# MazG from Mahella: a design walk, substitution by substitution

The target is the MazG nucleotide pyrophosphohydrolase from Mahella, possibly one domain of it.

Target sequence: MHLNWNAMRDEVNDLLDTKGFKESLNNKWQLAALLHTEVVELQLADNTDEEELELADLFIRALNLVIANDMDLSQCDFSDTSWMTLLKQNRDFRAVDCLNYAIVQYTEAIKKHKGLTEENHSIIMILQALIQYADILGLDINHIFRRKMDINWGRPYRYGTGMEEPAYS

Starting binder, a 71-residue minibinder: MSEEQKENKKKLKKASKDLQDFIFSAVKEGKITEEVIEKVSALLSELLTIIKNGGDKDDIEKLIKKIKKLQ

Computed backbone of the complex, before any changes:
């Protein structure tokens, strides 16, 4: 599976700007909590179509963290996934348990002010866990991302909430 | 899926929605603190555990009560 992470990040950033959600990037706690709720929605999906869309939403929300931290994903190492193998072997973690673990690592990094290096490491862990989840489901990340982004681009400003565009960024 | 299982899943979906609504409301009102988010994260992890284990009605009801206390 070939992924152009920076192109995906940039398209999500353009979406947030166009649809009036850029200020949401100002609160990392909100970003983490909303990402966490999407994991619950993924687990409660009623069918495979809903599951695919929820997984795509998780990728999009994880890319919000990437954008908030101004990460250049071409400079990031995705190759070491041994942390998931060890958790699966030693603690009987499923793919969703690895994803939840990574999200908790991100919130711990913020809570304890561990700095951007630790934050960015946990964001890479979240992306790695999402890639594994997609692989287990036999899903093409490029396809589900394209599908969900096309839906989001078709939605109105602020997805129809009626909120006005701020006078400033 | 049994009628009880369908009802429990419906309650879990509502619990998830209530947490999302709480997060959005707290953000709009400027009430997001580290303590609030820690409580929300703990409740979301508990919700995932209940889903994983097929938690019984009593666990779901206790979770719903905890969510109401946030509000």
């Amino acid at each position: 599976m070939h992924l152009n992470w920076n192109a995906m990040r940039d398209e999500v950033n353009d979406l947030l700007d166009t649809k009036g959600f850029k200020e949401s990037l100002n609160n990392k706690w909100q970003l983490a909590a909303l990402l966490h709720t999407e994991v619950v929605e993924l687990q409660l999906a009623d069918n495979t179509d809903e599951e695919e869309l929820e997984l795509a939403d998780l990728f999009i929300r994880a890319l919000n963290l990437v954008i908030a931290n101004d990460m250049d994903l071409s400079q990031c190492d995705f190759s070491d996934t041994s942390w998931m193998t060890l958790l699966k072997q030693n603690r009987d973690f499923r793919a969703v348990d690895c994803l939840n673990y990574a999200i908790v690592q991100y919130t711990e990094a913020i809570k304890k002010h561990k700095g951007l290096t630790e934050e960015n490491h946990s964001i890479i862990m979240i992306l790695q866990a999402l890639i594994q989840y997609a692989d287990i489901l036999g899903l093409d990340i490029n396809h589900i991302f394209r599908r969900k982004m096309d839906i989001n681009w078709g939605r109105p400003y602020r997805y129809g909430t009626g909120m006005e565009e701020p006078a400033y960024s | 899926m049994s009628e009880e299982q369908k009802e429990n899943k419906k309650k879990l979906k509502k619990a998830s929605k209530d947490l999302q609504d709480f997060i959005f409301s707290a953000v709009k009102e400027g009430k997001i603190t580290e303590e609030v988010i820690e409580k929300v994260s703990a409740l979301l992890s508990e919700l995932l555990t209940i889903i994983k284990n097929g938690g019984d009605k009593d666990d779901i009801e206790k979770l719903i009560k905890k969510i109401k206390k946030l509000q």

Nothing here was measured in a laboratory: the structures, the contacts and every verdict on binding are computed predictions.

## K13→Y with I23→L

We begin with two substitutions on the binder's first helix. K13 lies against the target's L44 and forms a salt bridge with the target's D46. I23, further along the same helix, rests on the target's A33 and L34. The first becomes tyrosine, the second leucine.

The pair ranks lower than the starting design, so the current lead is unchanged. The modelled binder settles into a different pose. Y13 now lies on the target's D92 and R94, with a hydrogen bond to the backbone of D92, while L23 touches A33 and H36. One plausible reason is that tyrosine carries no positive charge to pair with D46, though the two substitutions can't be separated here.

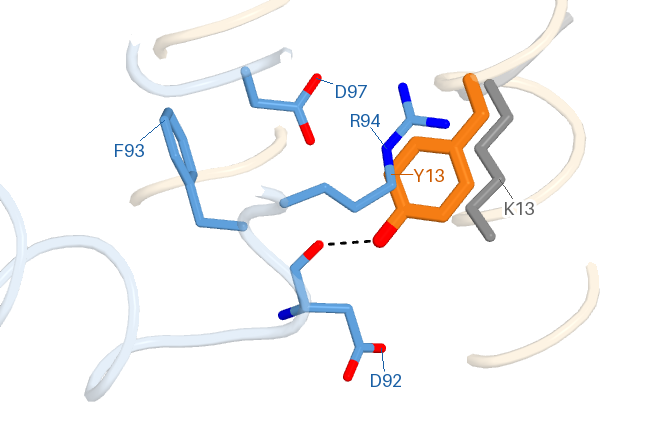
Close-up of K13→Y with the old binder laid onto the new pose, the old side chain in gray, the new one in orange and the target's D92, F93, R94 and D97 in blue. Only one of the repeated predictions is pictured each time, with dashes for its possible hydrogen bonds; a bond that most other predictions lack is treated as absent in the text.

## K13→E with E38→L

The next step returns to K13 and its salt bridge with the target's D46, this time putting in glutamate. It also changes E38, on the binder's second helix, to leucine. E38 has a salt bridge of its own, with the target's K111.

This combination is predicted to be strongly deleterious, and the lead stays put. The model gives no trustworthy placement, so there are no new contacts to read. Glutamate at 13 would set a negative charge where the lysine had faced the acidic D46, which probably hurts. Whether E38→L contributes is left open by this step.

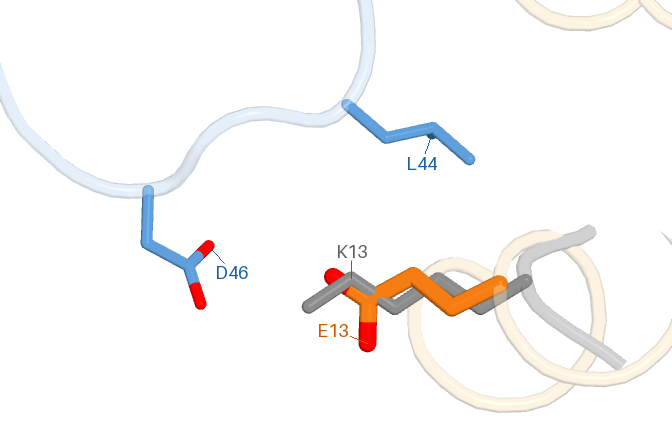
Close-up of K13→E, with the target's L44 and D46.

## S45→A

Now a single substitution. S45 sits on the second helix, making only marginal contact with the target's H36 and N100. Alanine takes away its hydroxyl group.

The change ranks lower, and serine is kept. A45 has no steady contact with the target. Elsewhere, the binder's E38 no longer lies against K111, and the binder's L48 loses its touch on N100. Serine's contacts were slight, so they explain the result only in part; perhaps a polar group is useful beside two polar neighbours.

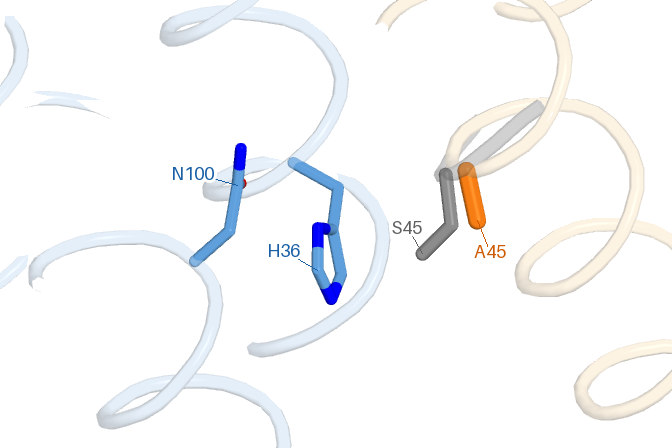
Close-up of S45→A, with the target's H36 and N100.

## K52→E

K52 is near the end of the second helix. It lies along the target's R94 and makes a salt bridge with the target's D97. Glutamate reverses its charge.

Alone, this substitution ranks far lower than the current lead, which carries on unchanged. Again the model finds no arrangement it can stand behind. The likely reason is simple electrostatics: the lysine attracts D97, and a glutamate would repel it.

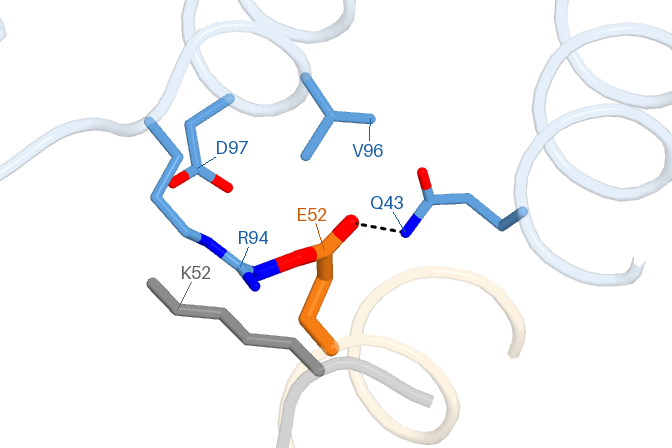
Close-up of K52→E, with the target's Q43, R94, V96 and D97.

## F24→R with S41→I

Here a hydrophobic residue becomes charged and a polar one becomes hydrophobic. F24, on the first helix, rests on the target's L34 and nothing else. S41, on the second helix, only grazes the target's H36. They become arginine and isoleucine.

The pair is predicted to be highly beneficial. It ranks far higher, and both substitutions go forward in the new lead. R24 still covers L34, but also reaches M163 and A167, forms a salt bridge with the target's E165 and hydrogen-bonds to the backbone of P166. It does so despite the like charge of the target's R61 nearby. I41 lies against W29 and T107. Arginine's length and charge probably help it engage E165, but the two changes arrived together, so neither can claim the gain.

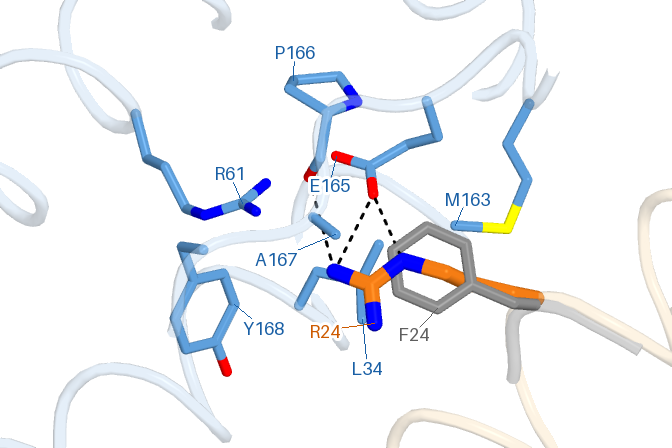
Close-up of F24→R, with the target's L34, R61, M163, E165, P166, A167 and Y168.

## K9→I, R24→E and K52→F

Three charged binder residues change at once. K9, early in the first helix, has a salt bridge with the target's D46, hydrogen bonds to the backbone of the target's L44 and A45, and contact with L44 itself. R24 has the network around E165 that we have just seen. K52 pairs with D97. The replacements are isoleucine, glutamate and phenylalanine.

This step ranks far lower, and all three original residues stay. The model offers no dependable pose. All three positive charges that faced acidic target residues are gone, which may well be the trouble, though the step can't say which loss matters most.

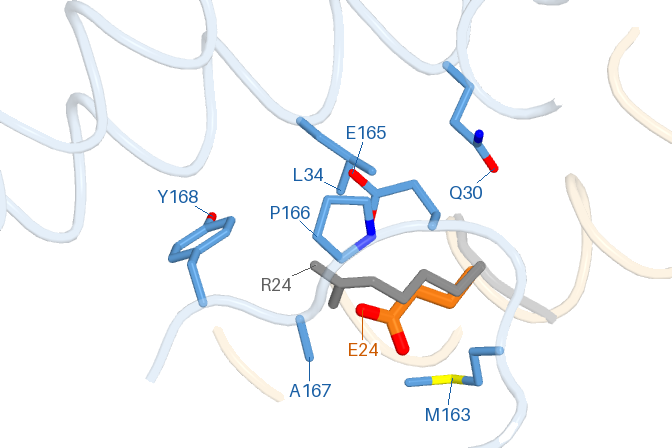
Close-up of R24→E, with the variant laid onto the earlier design's pose and the target's Q30, L34, M163, E165, P166, A167 and Y168.

## S16→N

S16, on the first helix, hydrogen-bonds to the target's E41. Asparagine is a modest enlargement that keeps the position polar.

It ranks higher, and N16 joins the lead. The contact with E41 is replaced by a hydrogen bond from the N16 side chain to the backbone of the target's T37, and the residue also lies against T37 and V40. Elsewhere, the binder's Q20 gains a hydrogen bond to T37, and its I32 now meets W29. Since this is a single substitution, the predicted gain belongs to it, probably because the longer polar side chain can both hydrogen-bond and cover more surface.

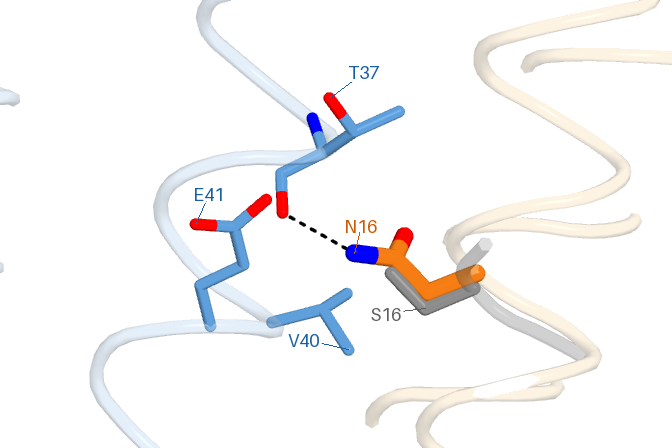
Close-up of S16→N, with the target's T37, V40 and E41.

## Q20→E, I32→L and S45→Q

Q20, on the first helix, touches the target's L34 and T37 and hydrogen-bonds to T37 and E41. I32, in the loop between the helices, rests on W29. S45, on the second helix, has no steady contact in the current lead. They become glutamate, leucine and glutamine.

Together they are predicted to be beneficial, and all three are carried forward. Q45 forms hydrogen bonds to the target's H36 and N100. E20, by contrast, ends up near the like-charged E41, and L32 makes only light contact with N27, W29 and Q30. The binder's I41 gains contact with W29 and A33, while V27 loses N27 and E34 loses K111. Glutamine's longer polar side chain plausibly helps at 45, but the bundle doesn't prove it, and nothing shows that E20 helps.

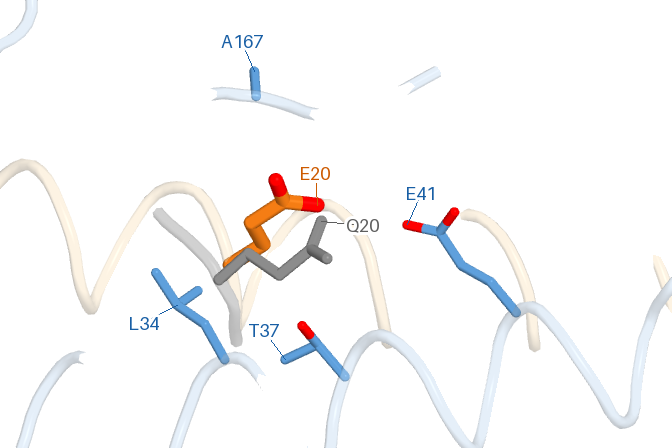
Close-up of Q20→E, with the target's L34, T37, E41 and A167.

## I23→V with I41→V

Both of these isoleucines face hydrophobic or mixed surface. I23 lies on the target's Q30, A33 and L34; I41 lies on W29, A33 and H36. Valine shortens each of them.

The pair is predicted to be neutral, so the lead is kept as it was. V23 holds on to Q30 and A33 but loses L34, and V41 keeps only H36. Valine is smaller yet still hydrophobic, which may be why the lost contacts cost so little overall.

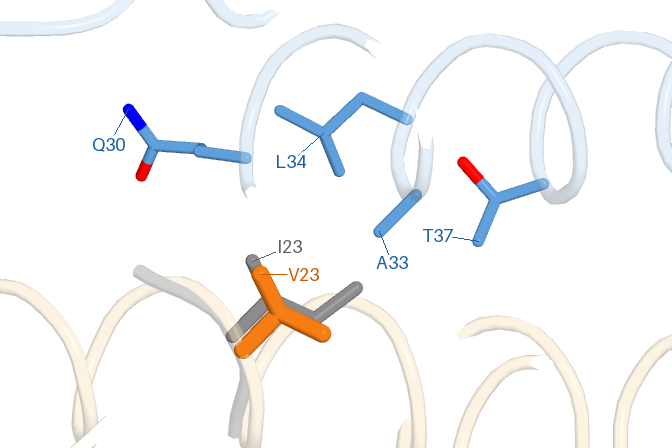
Close-up of I23→V, with the target's Q30, A33, L34 and T37.

## E38→D

E38 is on the second helix, against the target's K111 and in a salt bridge with it. Aspartate has the same charge on a shorter side chain.

There is no real change in rank, and glutamate remains. D38 keeps both the contact and the salt bridge, while the binder's I41 trades W29 for T107. The preserved charge is a reasonable explanation for the level result.

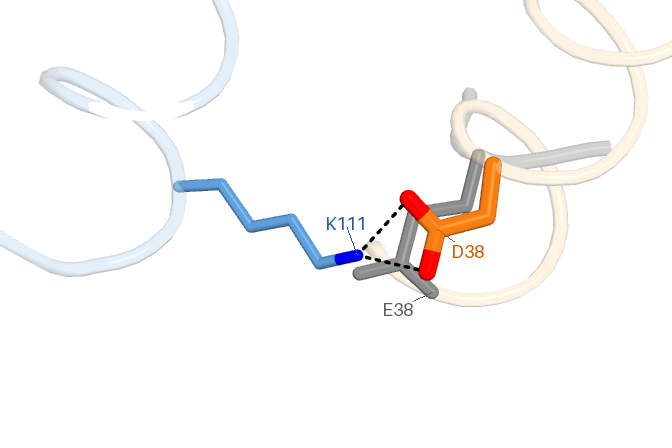
Close-up of E38→D, with the target's K111.

## E20→A, L44→M and L47→V

E20 sits close to the like-charged E41 of the target. On the second helix, the binder's L44 covers the target's H36 and T37, and L47 covers V40. The replacements are alanine, methionine and valine.

The trio ranks lower and is not adopted. That is a surprise on contacts alone: A20 touches T37 and is free of the like charge, M44 adds A33 to its neighbours, and V47 keeps V40. The binder's L12 does lose the target's L44, but the listed contacts don't really account for the drop, and no single substitution can be blamed.

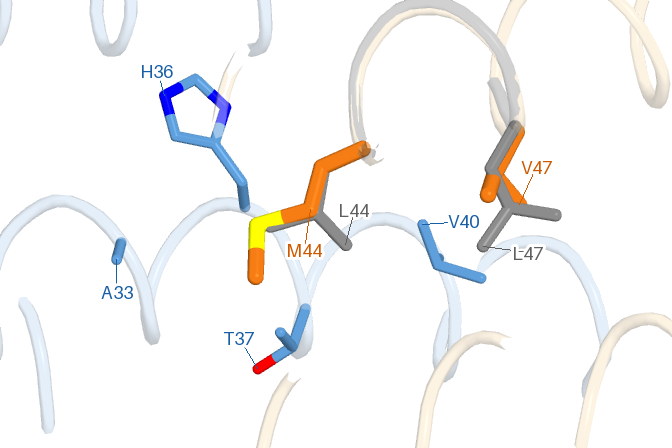
Close-up of L44→M and L47→V, with the target's A33, H36, T37 and V40.

## N16→Q, R24→W and I41→E

N16 holds the backbone of T37, R24 reaches to E165 and its neighbours, and I41 rests on W29, A33 and H36. This step lengthens the first, makes the second aromatic and gives the third a negative charge.

The combination is predicted to be deleterious, and the lead stands. Q16 shifts to V40 and E41, with a hydrogen bond to E41. W24 keeps only L34. E41 of the binder hydrogen-bonds to H36 and to the backbone of A33, but no longer touches W29. Tryptophan has no charge to offer the target's E165, which likely matters, although the other two changes may share in the loss.

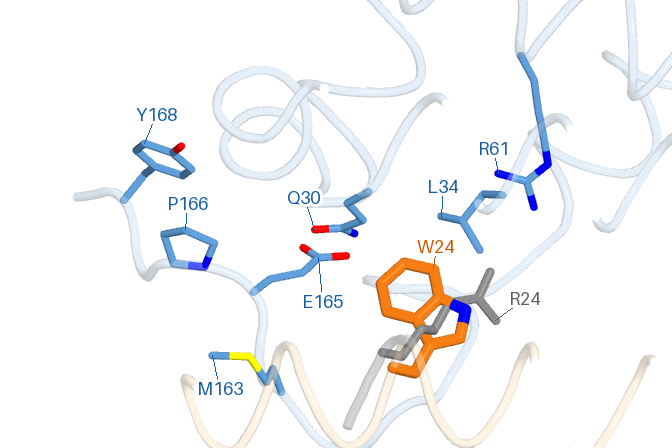
Close-up of R24→W, with the target's Q30, L34, R61, M163, E165, P166 and Y168.

## L12→I with R24→Q

L12, on the first helix, lies against the target's L44; R24 is as before. Isoleucine is a near match for leucine, while glutamine is polar but uncharged.

The pair ranks lower, leaving the lead in place. I12 keeps its contact with the target's L44. Q24 hydrogen-bonds to Q30 and gives up everything around E165. Elsewhere, K9 loses its hydrogen bond to the backbone of A45. The missing charge at 24 is the more obvious suspect, but L12→I isn't cleared.

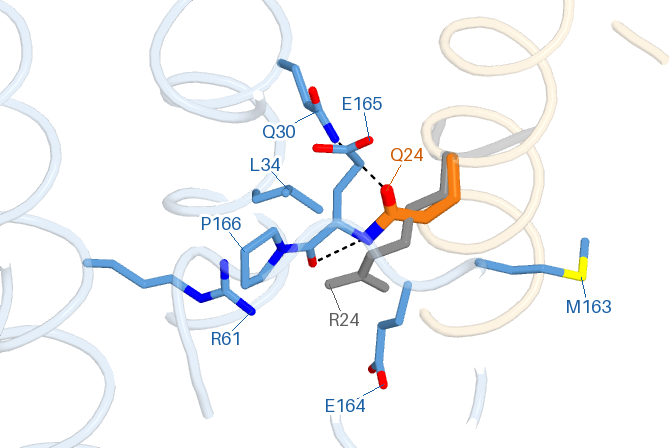
Close-up of R24→Q, with the target's Q30, L34, R61, M163, E164, E165 and P166.

## K9→L, N16→S and L48→E

K9 pairs with D46, N16 holds T37, and the binder's L48, on the second helix, covers the target's V39 and V40. They become leucine, serine and glutamate.

This step ranks far lower, and none of it is kept. L9 is left with only faint contact with L44 and D46. S16 returns to its hydrogen bond with E41. E48 retains V40 but loses V39, and the binder's R24 loses L34 and M163. A charged side chain is a poor match for two valines, and that may be a large part of the cost, alongside the loss of K9's charge.

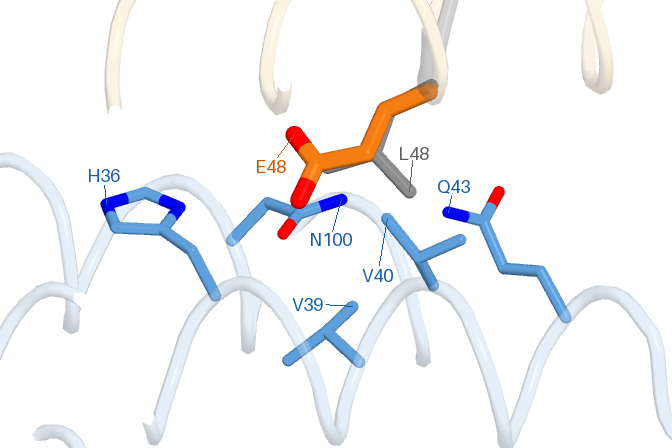
Close-up of L48→E, with the target's H36, V39, V40, Q43 and N100.

## V27→A

V27, towards the end of the first helix, rests on the target's Q30. Alanine trims it down.

The substitution is predicted to be neutral, so valine is retained. A27 still touches Q30; the binder's L32 picks up Q30 as well, while I41 loses W29. Evidently a small side chain is enough for this shallow contact, at least in the model.

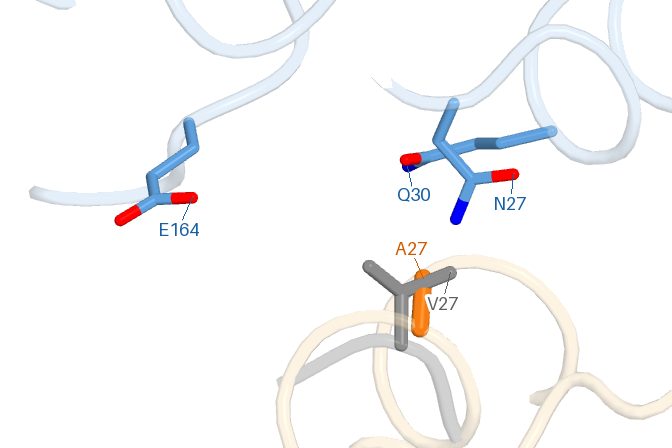
Close-up of V27→A, with the target's N27, Q30 and E164.

## E38→L

E38 and its salt bridge with K111 come up again, this time with leucine as the only change.

The rank is about level with the lead, which is left alone. L38 lies against W29 and K111, so hydrophobic contact may make up for the lost salt bridge. This also bears on the earlier pairing with K13→E: leucine at 38 is tolerated by itself, which shifts suspicion towards the glutamate at 13, though the lead has changed in between.

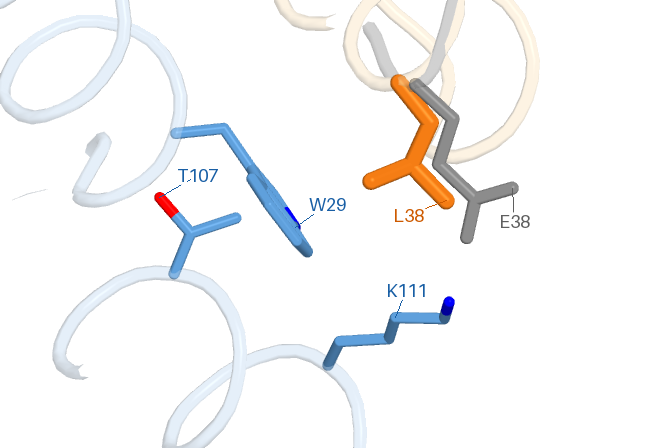
Close-up of E38→L, with the target's W29, T107 and K111.

## K9→Y, N16→H and I37→F

K9 and N16 keep the roles already described, and I37, on the second helix, rests on the target's W29. All three become aromatic.

The trio ranks lower, and the lead is retained. Yet contacts are plentiful. Y9 still hydrogen-bonds to the backbone of L44 and to D46. H16 keeps T37 and V40 and adds E41 and L44. F37 spreads over N27, W29, Q30 and A33. Against that, L12 loses the target's L44, and I23 loses Q30 and A33. Tyrosine can't replace the lysine's salt bridge with D46, which may contribute, but the contacts don't settle the matter.

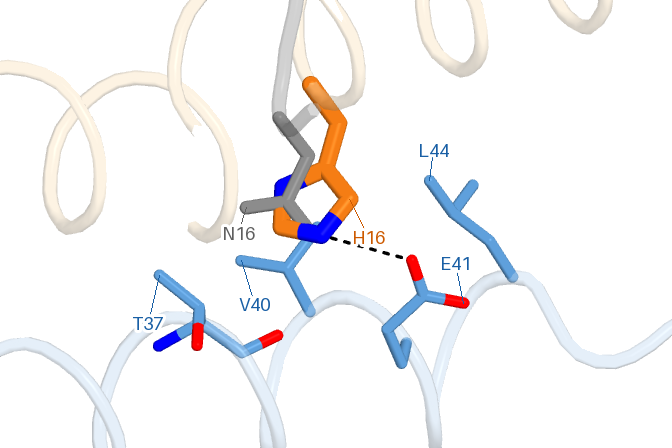
Close-up of N16→H, with the target's T37, V40, E41 and L44.

## The design that leads overall

The best design is the one formed at the Q20→E, I32→L and S45→Q step. It also carries S16→N, F24→R and S41→I, and it ranks far higher than the starting binder.

Final binder: MSEEQKENKKKLKKANKDLEDFIRSAVKEGKLTEEVIEKVIALLQELLTIIKNGGDKDDIEKLIKKIKKLQ

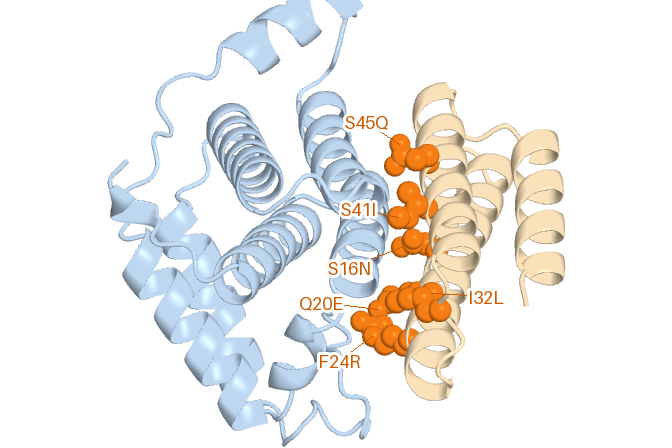
The whole final complex, with the target in pale blue, the binder in pale orange and the side chains that differ from the start shown as orange spheres.

## What this target wants from a binder

The predictions favor positive charge opposite the target's acidic residues. K52, facing D97, has the clearest case, since reversing its charge is strongly deleterious on its own. K9 and K13, near D46, point the same way, but every change there came with others. Position 24 appears to want a long, positively charged side chain for E165: glutamate, tryptophan and glutamine all sit in lower-ranking combinations.

Between the charges, the predictions favor hydrophobic cover. The binder's L48 belongs over V39 and V40, and glutamate there is best avoided, though it was tested only in company. Positions 23 and 41 seem to accept isoleucine or valine, and position 27 needs only something small.

Polar side chains suit two spots. Asparagine at 16 is favored over serine in a direct comparison, while glutamine and histidine there appear only in weaker combinations. At 45, serine ranks above alanine, and glutamine is promising but not isolated.

Position 38 is forgiving: glutamate, aspartate and leucine come out about level. Position 20 remains unresolved. The broad advice is to match charge with opposite charge, keep acidic side chains away from D46, D97 and E165, and remember that more contacts do not guarantee a better predicted rank.